Designing a minibinder against a Roseobacter phage tail assembly chaperone

The surface that the binder covers on this Roseobacter phage tail assembly chaperone is a largely hydrophobic stretch of helices and loop, edged with charged residues and extending onto neighbouring strands. All structures and binding effects here are predicted by a model, and none has been measured in an experiment.

Target sequence: MFKIEKEPKFWAEVKVLTPIDDGHREDSFRARFKVQPAETVEQFDLGMNGEDMAEFLRTTVVDLSDIQDDDGKALPFSPELLNTMIGNYGARLAMINTYAAAVAKARAGN

Starting binder, 78 residues: SEEEEKRERLREEARRRVEEQAELYKEEFPEDADLIEEVAEEVSEEIEEEEDALVKFSGVSFLVKAENALIKAQAKRQ

Folding the sequences together gives this model.
């Protein structure tokens, strides 16, 4: 049996804290990421540059699920949906952080 | 070696970025300055132990931790 290795992709749960009237709420959705080479990640200034954060996510996120509109209707993945999630600062940061944690866990679990 | 120098530059840059972000957060949220500094110290320690490929994410690690800590602290004051 011959196996052809593809660029790895994985699903992860992205958790976002949202402030509410009496405290906070944890919301979640799922994102599918492709594993980026280190030299690709090195091109981005992820800690200081919002445009680099957005571009990293646009090139790295290949699917989204468990996201609803204001009416509770499920929103399918699209470039427009990804841009909406990136525009939510908490969700943007959470997606990048979730990616980093998953990659760190995979390296430790070798 | 050249690779050890590159690794140290990555960490020095990551530490500098975390410090810059912490100062901006303390300016914006002066009542939470001690909390923000604790987050910055935690992330700075992580930088020293992190693999080279993951050091680039330390700035985002700080931002997530700082935002979450602020949300919780501000909820307690209300």
């Amino acid at each position: 049996m011959f196996k052809i290795e593809k660029e790895p992709k994985f699903w992860a749960e992205v958790k976002v804290l949202t402030p509410i009237d009496d405290g906070h709420r944890e919301d979640s959705f799922r994102a599918r990421f492709k594993v980026q080479p280190a030299e690709t990640v090195e091109q981005f200034d992820l800690g200081m540059n919002g445009e680099d954060m957005a571009e990293f996510l646009r090139t790295t996120v290949v699917d989204l699920s468990d996201i609803q509109d204001d009416d509770g209707k499920a929103l399918p993945f699209s470039p427009e949906l990804l841009n909406t999630m990136i525009g939510n600062y908490g969700a943007r940061l959470a997606m990048i952080n979730t990616y980093a944690a998953a990659v760190a866990k995979a390296r430790a679990g070798n | 070696s050249e690779e050890e120098e590159k690794r140290e530059r990555l960490r020095e840059e990551a530490r500098r970025r975390v410090e810059e972000q912490a100062e901006l957060y303390k300016e914006e949220f002066p009542e939470d300055a001690d909390l923000i500094e604790e987050v910055a110290e935690e992330v700075s320690e992580e930088i020293e132990e992190e693999e080279d490929a993951l050091v680039k994410f330390s700035g985002v690690s700080f931002l997530v931790k700082a935002e979450n800590a602020l949300i919780k602290a501000q909820a307690k004051r209300q």

The binder lays its third helix along this surface, from L54 near the target's V103 and A104 to A75 near the target's G23. Its first helix meets the target's D45, G47 and M48 through R17 and Q21. Every swap is in the binder, and each variant is made from and compared with the reference, the best design so far.

1. Problem: What do L54M and V60I do together? Solution: Computed binding stays about level, and the reference stands. On the binder's third helix, M54 keeps the target's A104 but leaves V103. I60 retains valine's contacts with the target's L46, I96 and N97 and adds M53, while the binder's F57 loses the target's F56. These modest hydrophobic gains and losses may cancel.

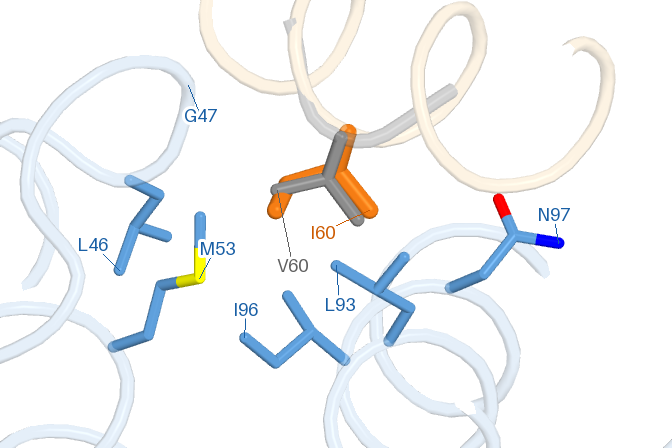
V60I beside target residues L46, M53, I96 and N97, with the old side chain gray, the new one orange and the target's residues blue. The close-ups each come from a single predicted structure, whose polar contacts are dashed; the description keeps to bonds found in a majority of the models.

2. Problem: How does a variant with V60M and S61L fare? Solution: It is far less likely to bind, by the model, and is dropped. Originally V60 rests against the target's L46, I96 and N97, and S61 only grazes N97. The variant cannot be placed reliably on the target, so its contacts are unknown. Two larger neighbours may crowd the interface, but neither is tested alone.

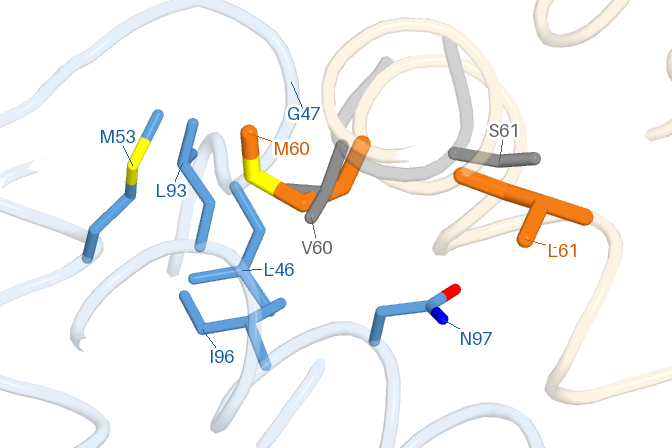
V60M and S61L with target residues L46, I96 and N97.

3. Problem: What follows from A53I and K56E? Solution: Computed binding goes down, so neither is kept. Binder position 53 stays marginal, near the target's R107. The binder's K56 lies against the target's V41 and E42 and hydrogen-bonds to the F44 backbone, whereas E56 only brushes V41 and L46. A negative charge may be unwelcome near the target's acidic E42 and D45, though A53I could contribute.

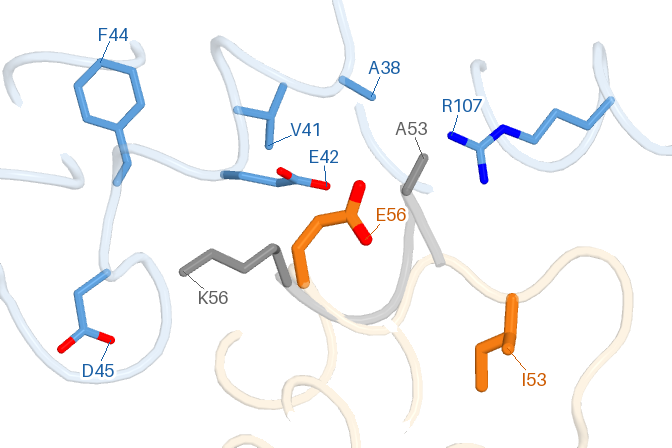
K56E and A53I with target residues V41, E42, F44, D45 and R107.

4. Problem: What is the effect of K6I, E50Y, F57M and E67Q? Solution: The set is predicted to be very harmful and is discarded. Binder position 6 stays clear of the target, and Y50, in a loop, gains the target's A104 and K105. F57 nestles among the target's V41, L46, F56, I96, Y99 and A100, but methionine misses F56 and I96. Q67 gives up the target's Y89. A less well filled hydrophobic pocket is one plausible cause among these changes.

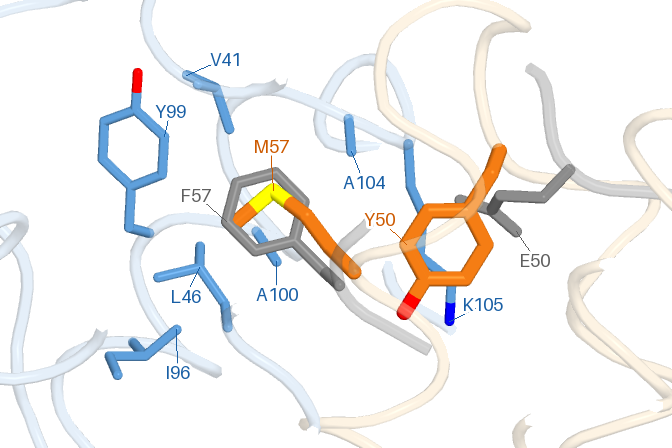
F57M and E50Y with target residues V41, L46, I96, Y99, A100, A104 and K105.

5. Problem: How do F57W and K72A compare with the reference? Solution: They underperform badly in silico and are set aside. W57 keeps most of the pocket but loses the target's F56. Farther along the helix, K72 lies on the target's L17 and H24, while alanine hardly reaches H24. The binder's L54 also leaves the target's V103, and new contacts elsewhere do not compensate. Either an oversized ring or the shortened side chain could be responsible.

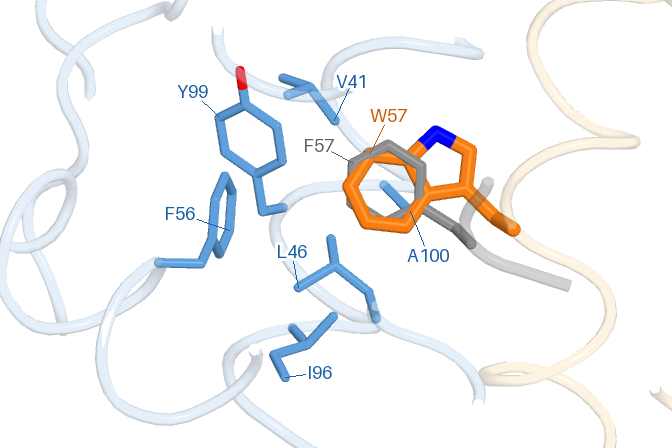
F57W among target residues V41, L46, F56, I96, Y99 and A100.

6. Problem: What happens with E50L and S58F? Solution: Computed binding falls steeply, and the reference is unchanged. The binder's E50 only skims the target's A104, and L50 makes no lasting contact. Neither serine nor phenylalanine at binder position 58 engages the target. The contacts do not explain this result.

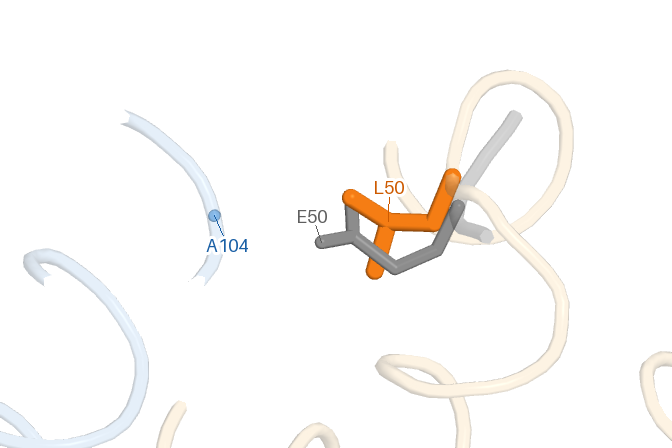
E50L near target residue A104.

7. Problem: What does L63I do on its own? Solution: This swap is predicted to be strongly harmful and is not adopted. Both side chains touch the target's L93, but the binder's Q21 loses its hydrogen bond to the target's G47 backbone, and the binder's E67 leaves the target's Y89. Isoleucine branches closer to the backbone than leucine, which may shift how the helix sits.

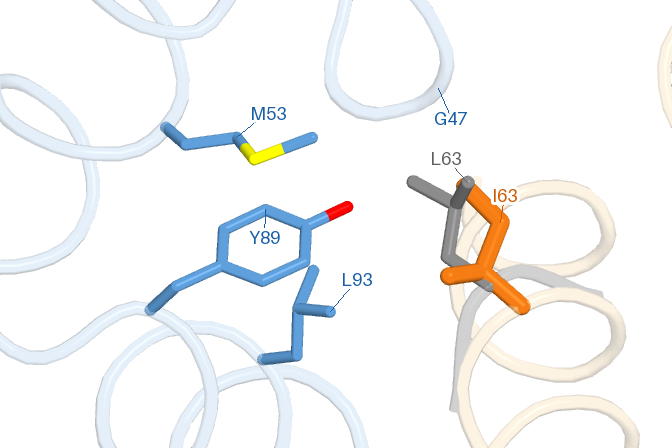
L63I with target residues G47, M53, Y89 and L93.

8. Problem: What comes of combining Q21Y, K56W, L63I and K72T? Solution: By the model, the variant is much less likely to bind, and it is dropped. The swaps replace the binder's hydrogen-bonding partners for the target's G47 and F44 backbones, along with side chains resting on the target's L93, L17 and H24. No dependable arrangement of the complex emerges. L63I is already costly alone, so little can be said about the others.

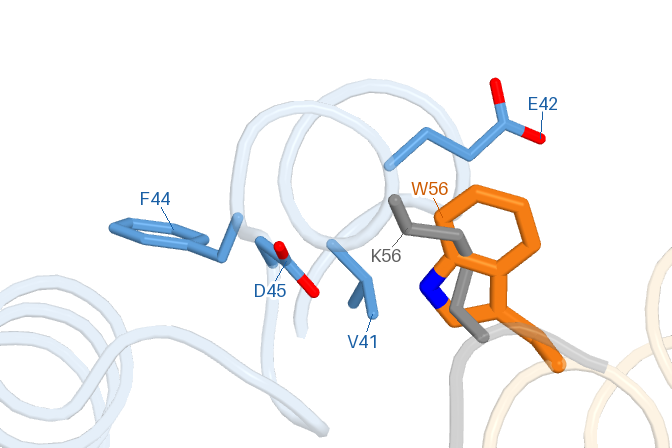
K56W with target residues V41, E42, F44 and D45.

9. Problem: How does V64Y change the picture? Solution: The variant outperforms the reference in silico and replaces it. Valine, on the binder's third helix, touches the target's L93 and N97. Tyrosine keeps both and reaches A94 too. The longer side chain probably makes fuller use of this face of the target helix.

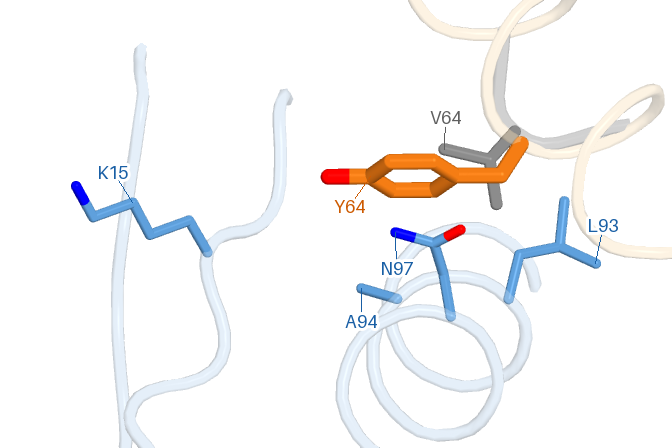
V64Y with target residues K15, L93, A94 and N97.

10. Problem: What do R17K and L54M bring? Solution: Computed binding goes up, and both join Y64 in the reference. The binder's K17 preserves arginine's salt bridge to the target's D45 and its contact with M48. M54 extends leucine's hold on the target's V103 and A104 to A100 and R107. The binder's E20, E51 and L63 also pick up the target's M48, R107 and G47, respectively. Methionine's flexible reach may help, but it brings no gain alongside V60I in variant 1, so the credit stays with the pair.

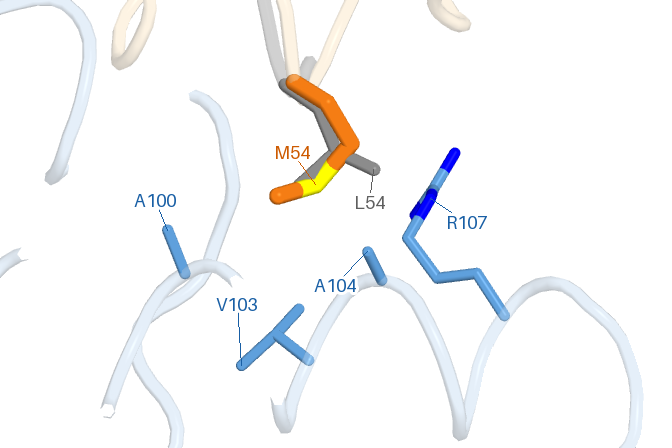
L54M with target residues A100, V103, A104 and R107.

11. Problem: Where do S61N and I71Y leave the design? Solution: It underperforms by a wide margin in silico, and both are rejected. Like serine, N61 only grazes the target's N97. I71 fits against the target's L17, P19 and H24, but tyrosine keeps only P19, and the binder's E51 lies less closely against the target's R107. A large flat ring may suit this site poorly, although S61N cannot be cleared.

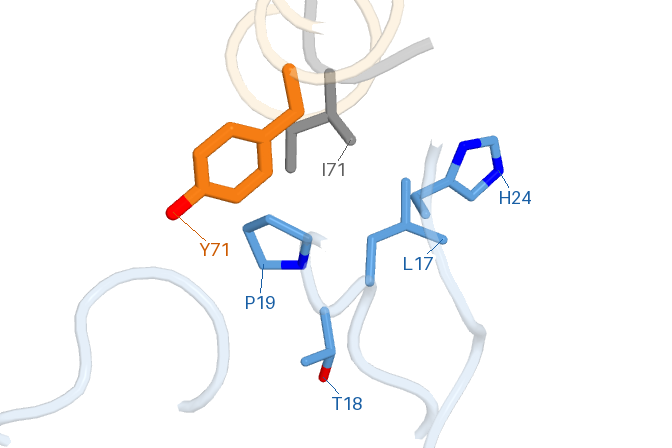
I71Y with target residues L17, P19 and H24.

12. Problem: What about E51D and K56R? Solution: The pair is predicted to be harmless but no real help, so it is not carried forward. In the binder's loop, the shorter D51 retains the salt bridge to the target's R107 without lying along its side chain. R56 adds a salt bridge to its contact with the target's E42, while M54 leaves the target's A100. Both swaps conserve charge, which may be why little changes.

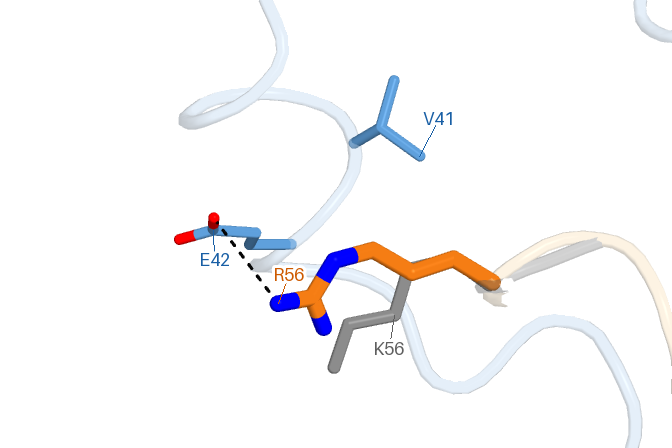
K56R with target residues V41 and E42.

13. Problem: How do E20I, E50A, E51D and G59V perform together? Solution: The variant is more likely to bind, by the model, and becomes the reference. I20 offers a hydrophobic side chain where glutamate met the target's M48. A50 stays off the target, and D51 keeps the salt bridge to the target's R107. V59 settles against the target's G47, which glycine hardly reached, and the binder's K56 gains a hydrogen bond to the target's E42 backbone. Better hydrophobic cover of this target loop may explain the gain, but no swap is isolated.

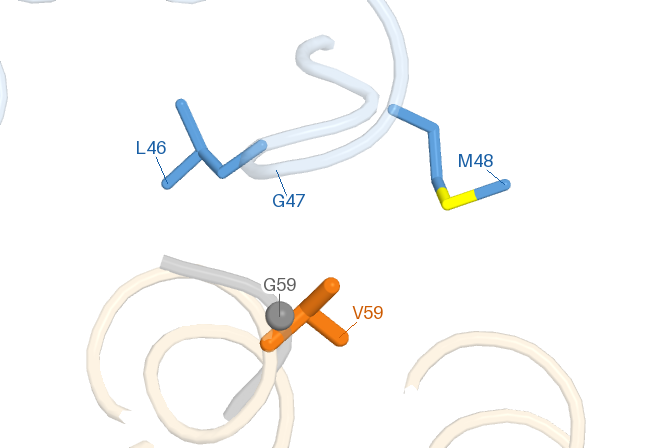
G59V with target residues L46, G47 and M48.

14. Problem: Does I71L make a difference? Solution: Computed binding is essentially unchanged, and isoleucine stays. Leucine meets the same target residues, L17, P19 and H24. This site appears to accept either branching pattern in an aliphatic side chain of this size, unlike binder position 63.

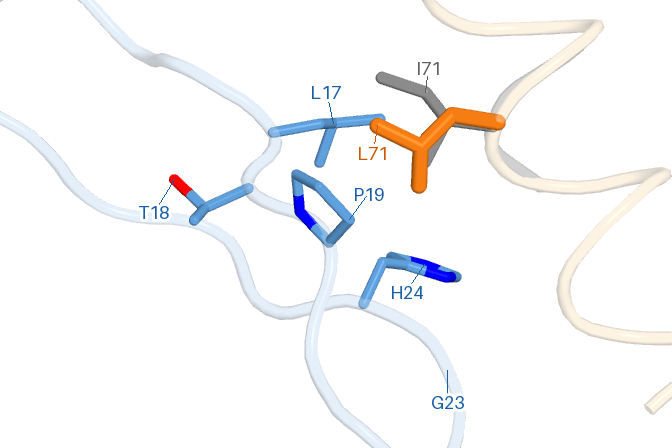
I71L with target residues L17, P19 and H24.

15. Problem: What is the result of F57E? Solution: Computed binding goes down sharply, and phenylalanine is retained. Glutamate keeps only the target's A100, abandoning V41, L46, F56, I96 and Y99. A new hydrogen bond from the binder's Y64 to the target's K15 backbone does not make up for it. The likely reason is that a charged group replaces the ring that fills a hydrophobic pocket.

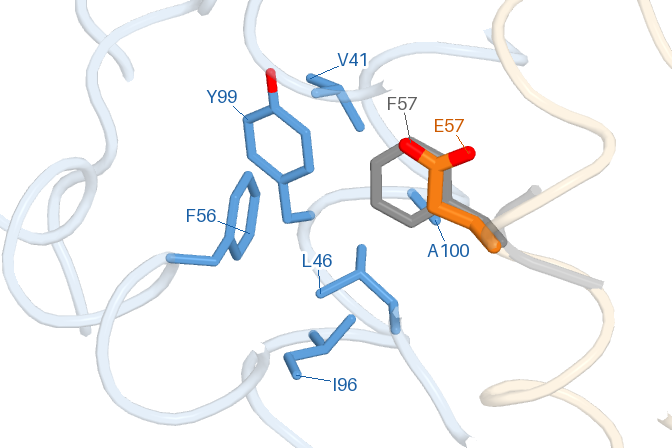
F57E among target residues V41, L46, F56, I96, Y99 and A100.

16. Problem: How does the design respond to K56V? Solution: It performs about equally in silico, so lysine remains. The binder's K56 lies along the target's V41 and L46 and hydrogen-bonds to the E42 and F44 backbones. Valine only brushes V41, F44 and L46, and the binder's Q21 loses its bond to the target's G47. These bonds seem dispensable here, suggesting that charge or A53I, more than lost contact, accounts for variant 3.

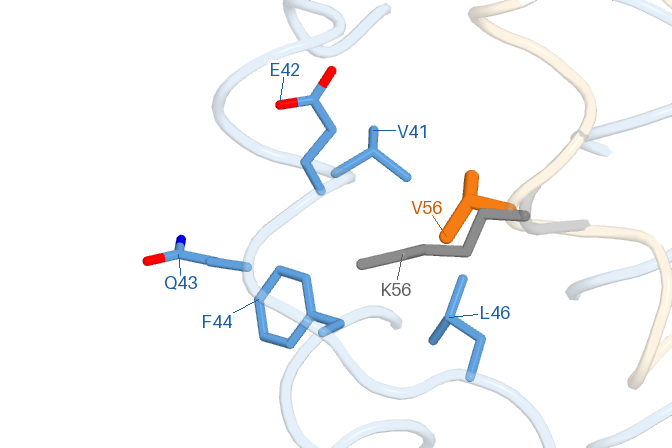
K56V with target residues V41, E42, F44 and L46.

17. Problem: What do Y64E and I71L do as a pair? Solution: They are predicted to be harmless, with no clear gain, and the reference holds. L71 again matches isoleucine's contacts. E64 gives up the target's A94 but keeps L93 and N97 and hydrogen-bonds to N97. The binder's V60 gains contact with both, including a bond from its backbone to N97. Since I71L is neutral alone, position 64 seems not to need a ring, with polar bonding perhaps standing in for it.

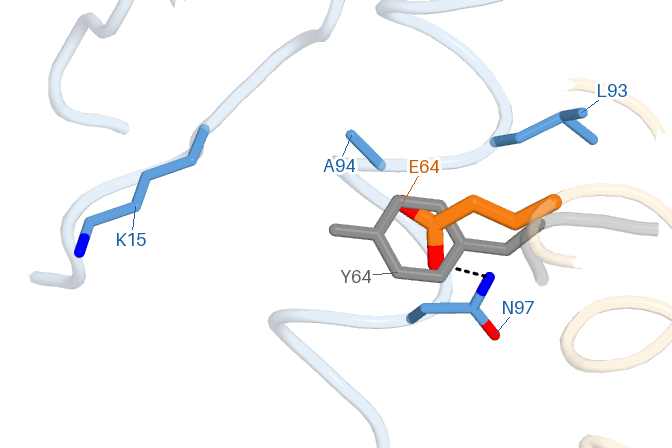
Y64E with target residues K15, L93, A94 and N97.

The best design overall is variant 13, carrying R17K, E20I, E50A, E51D, L54M, G59V and V64Y. It is far more likely to bind than the starting design, by the model, and its interface is predicted with confidence.

Final binder: SEEEEKRERLREEARRKVEIQAELYKEEFPEDADLIEEVAEEVSEEIEEADDAMVKFSVVSFLYKAENALIKAQAKRQ

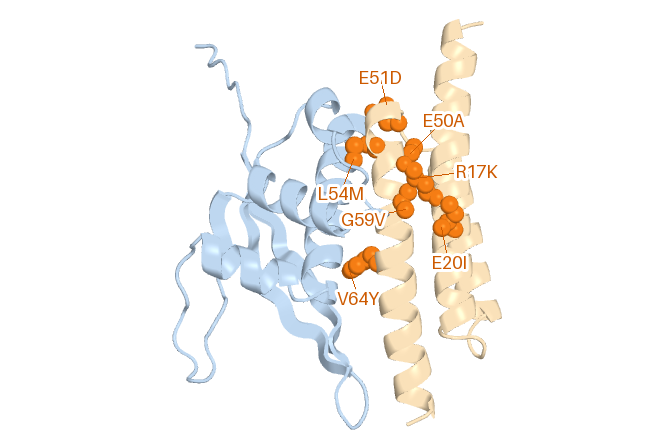
The whole final complex, with the target pale blue, the binder pale orange and the side chains that differ from the start as orange spheres.

What does this target want from a binder? The predictions favor a mostly hydrophobic helical face anchored by F57, in the pocket formed by the target's V41, L46, F56, I96, Y99 and A100. They favor leucine at binder position 63, against the target's L93, and valine or possibly isoleucine at 60. Position 64 does well with a side chain longer than valine, either tyrosine or glutamate, and 71 with isoleucine or leucine against the target's L17, P19 and H24. Position 56 accepts lysine, arginine or valine.

With support only from combined swaps, the predictions also favor M54 and V59, and I20 against the target's M48. The best design keeps a positive residue at 17 for the target's D45 and a negative one at 51 for the target's R107.

The clearest swaps to avoid are F57E and L63I. Other replacements for F57, enlarging 60 and 61 together, glutamate at 56, tyrosine at 71, shortening K72 and pairing E50L with S58F also go with lower predicted binding, though each is seen only in combination.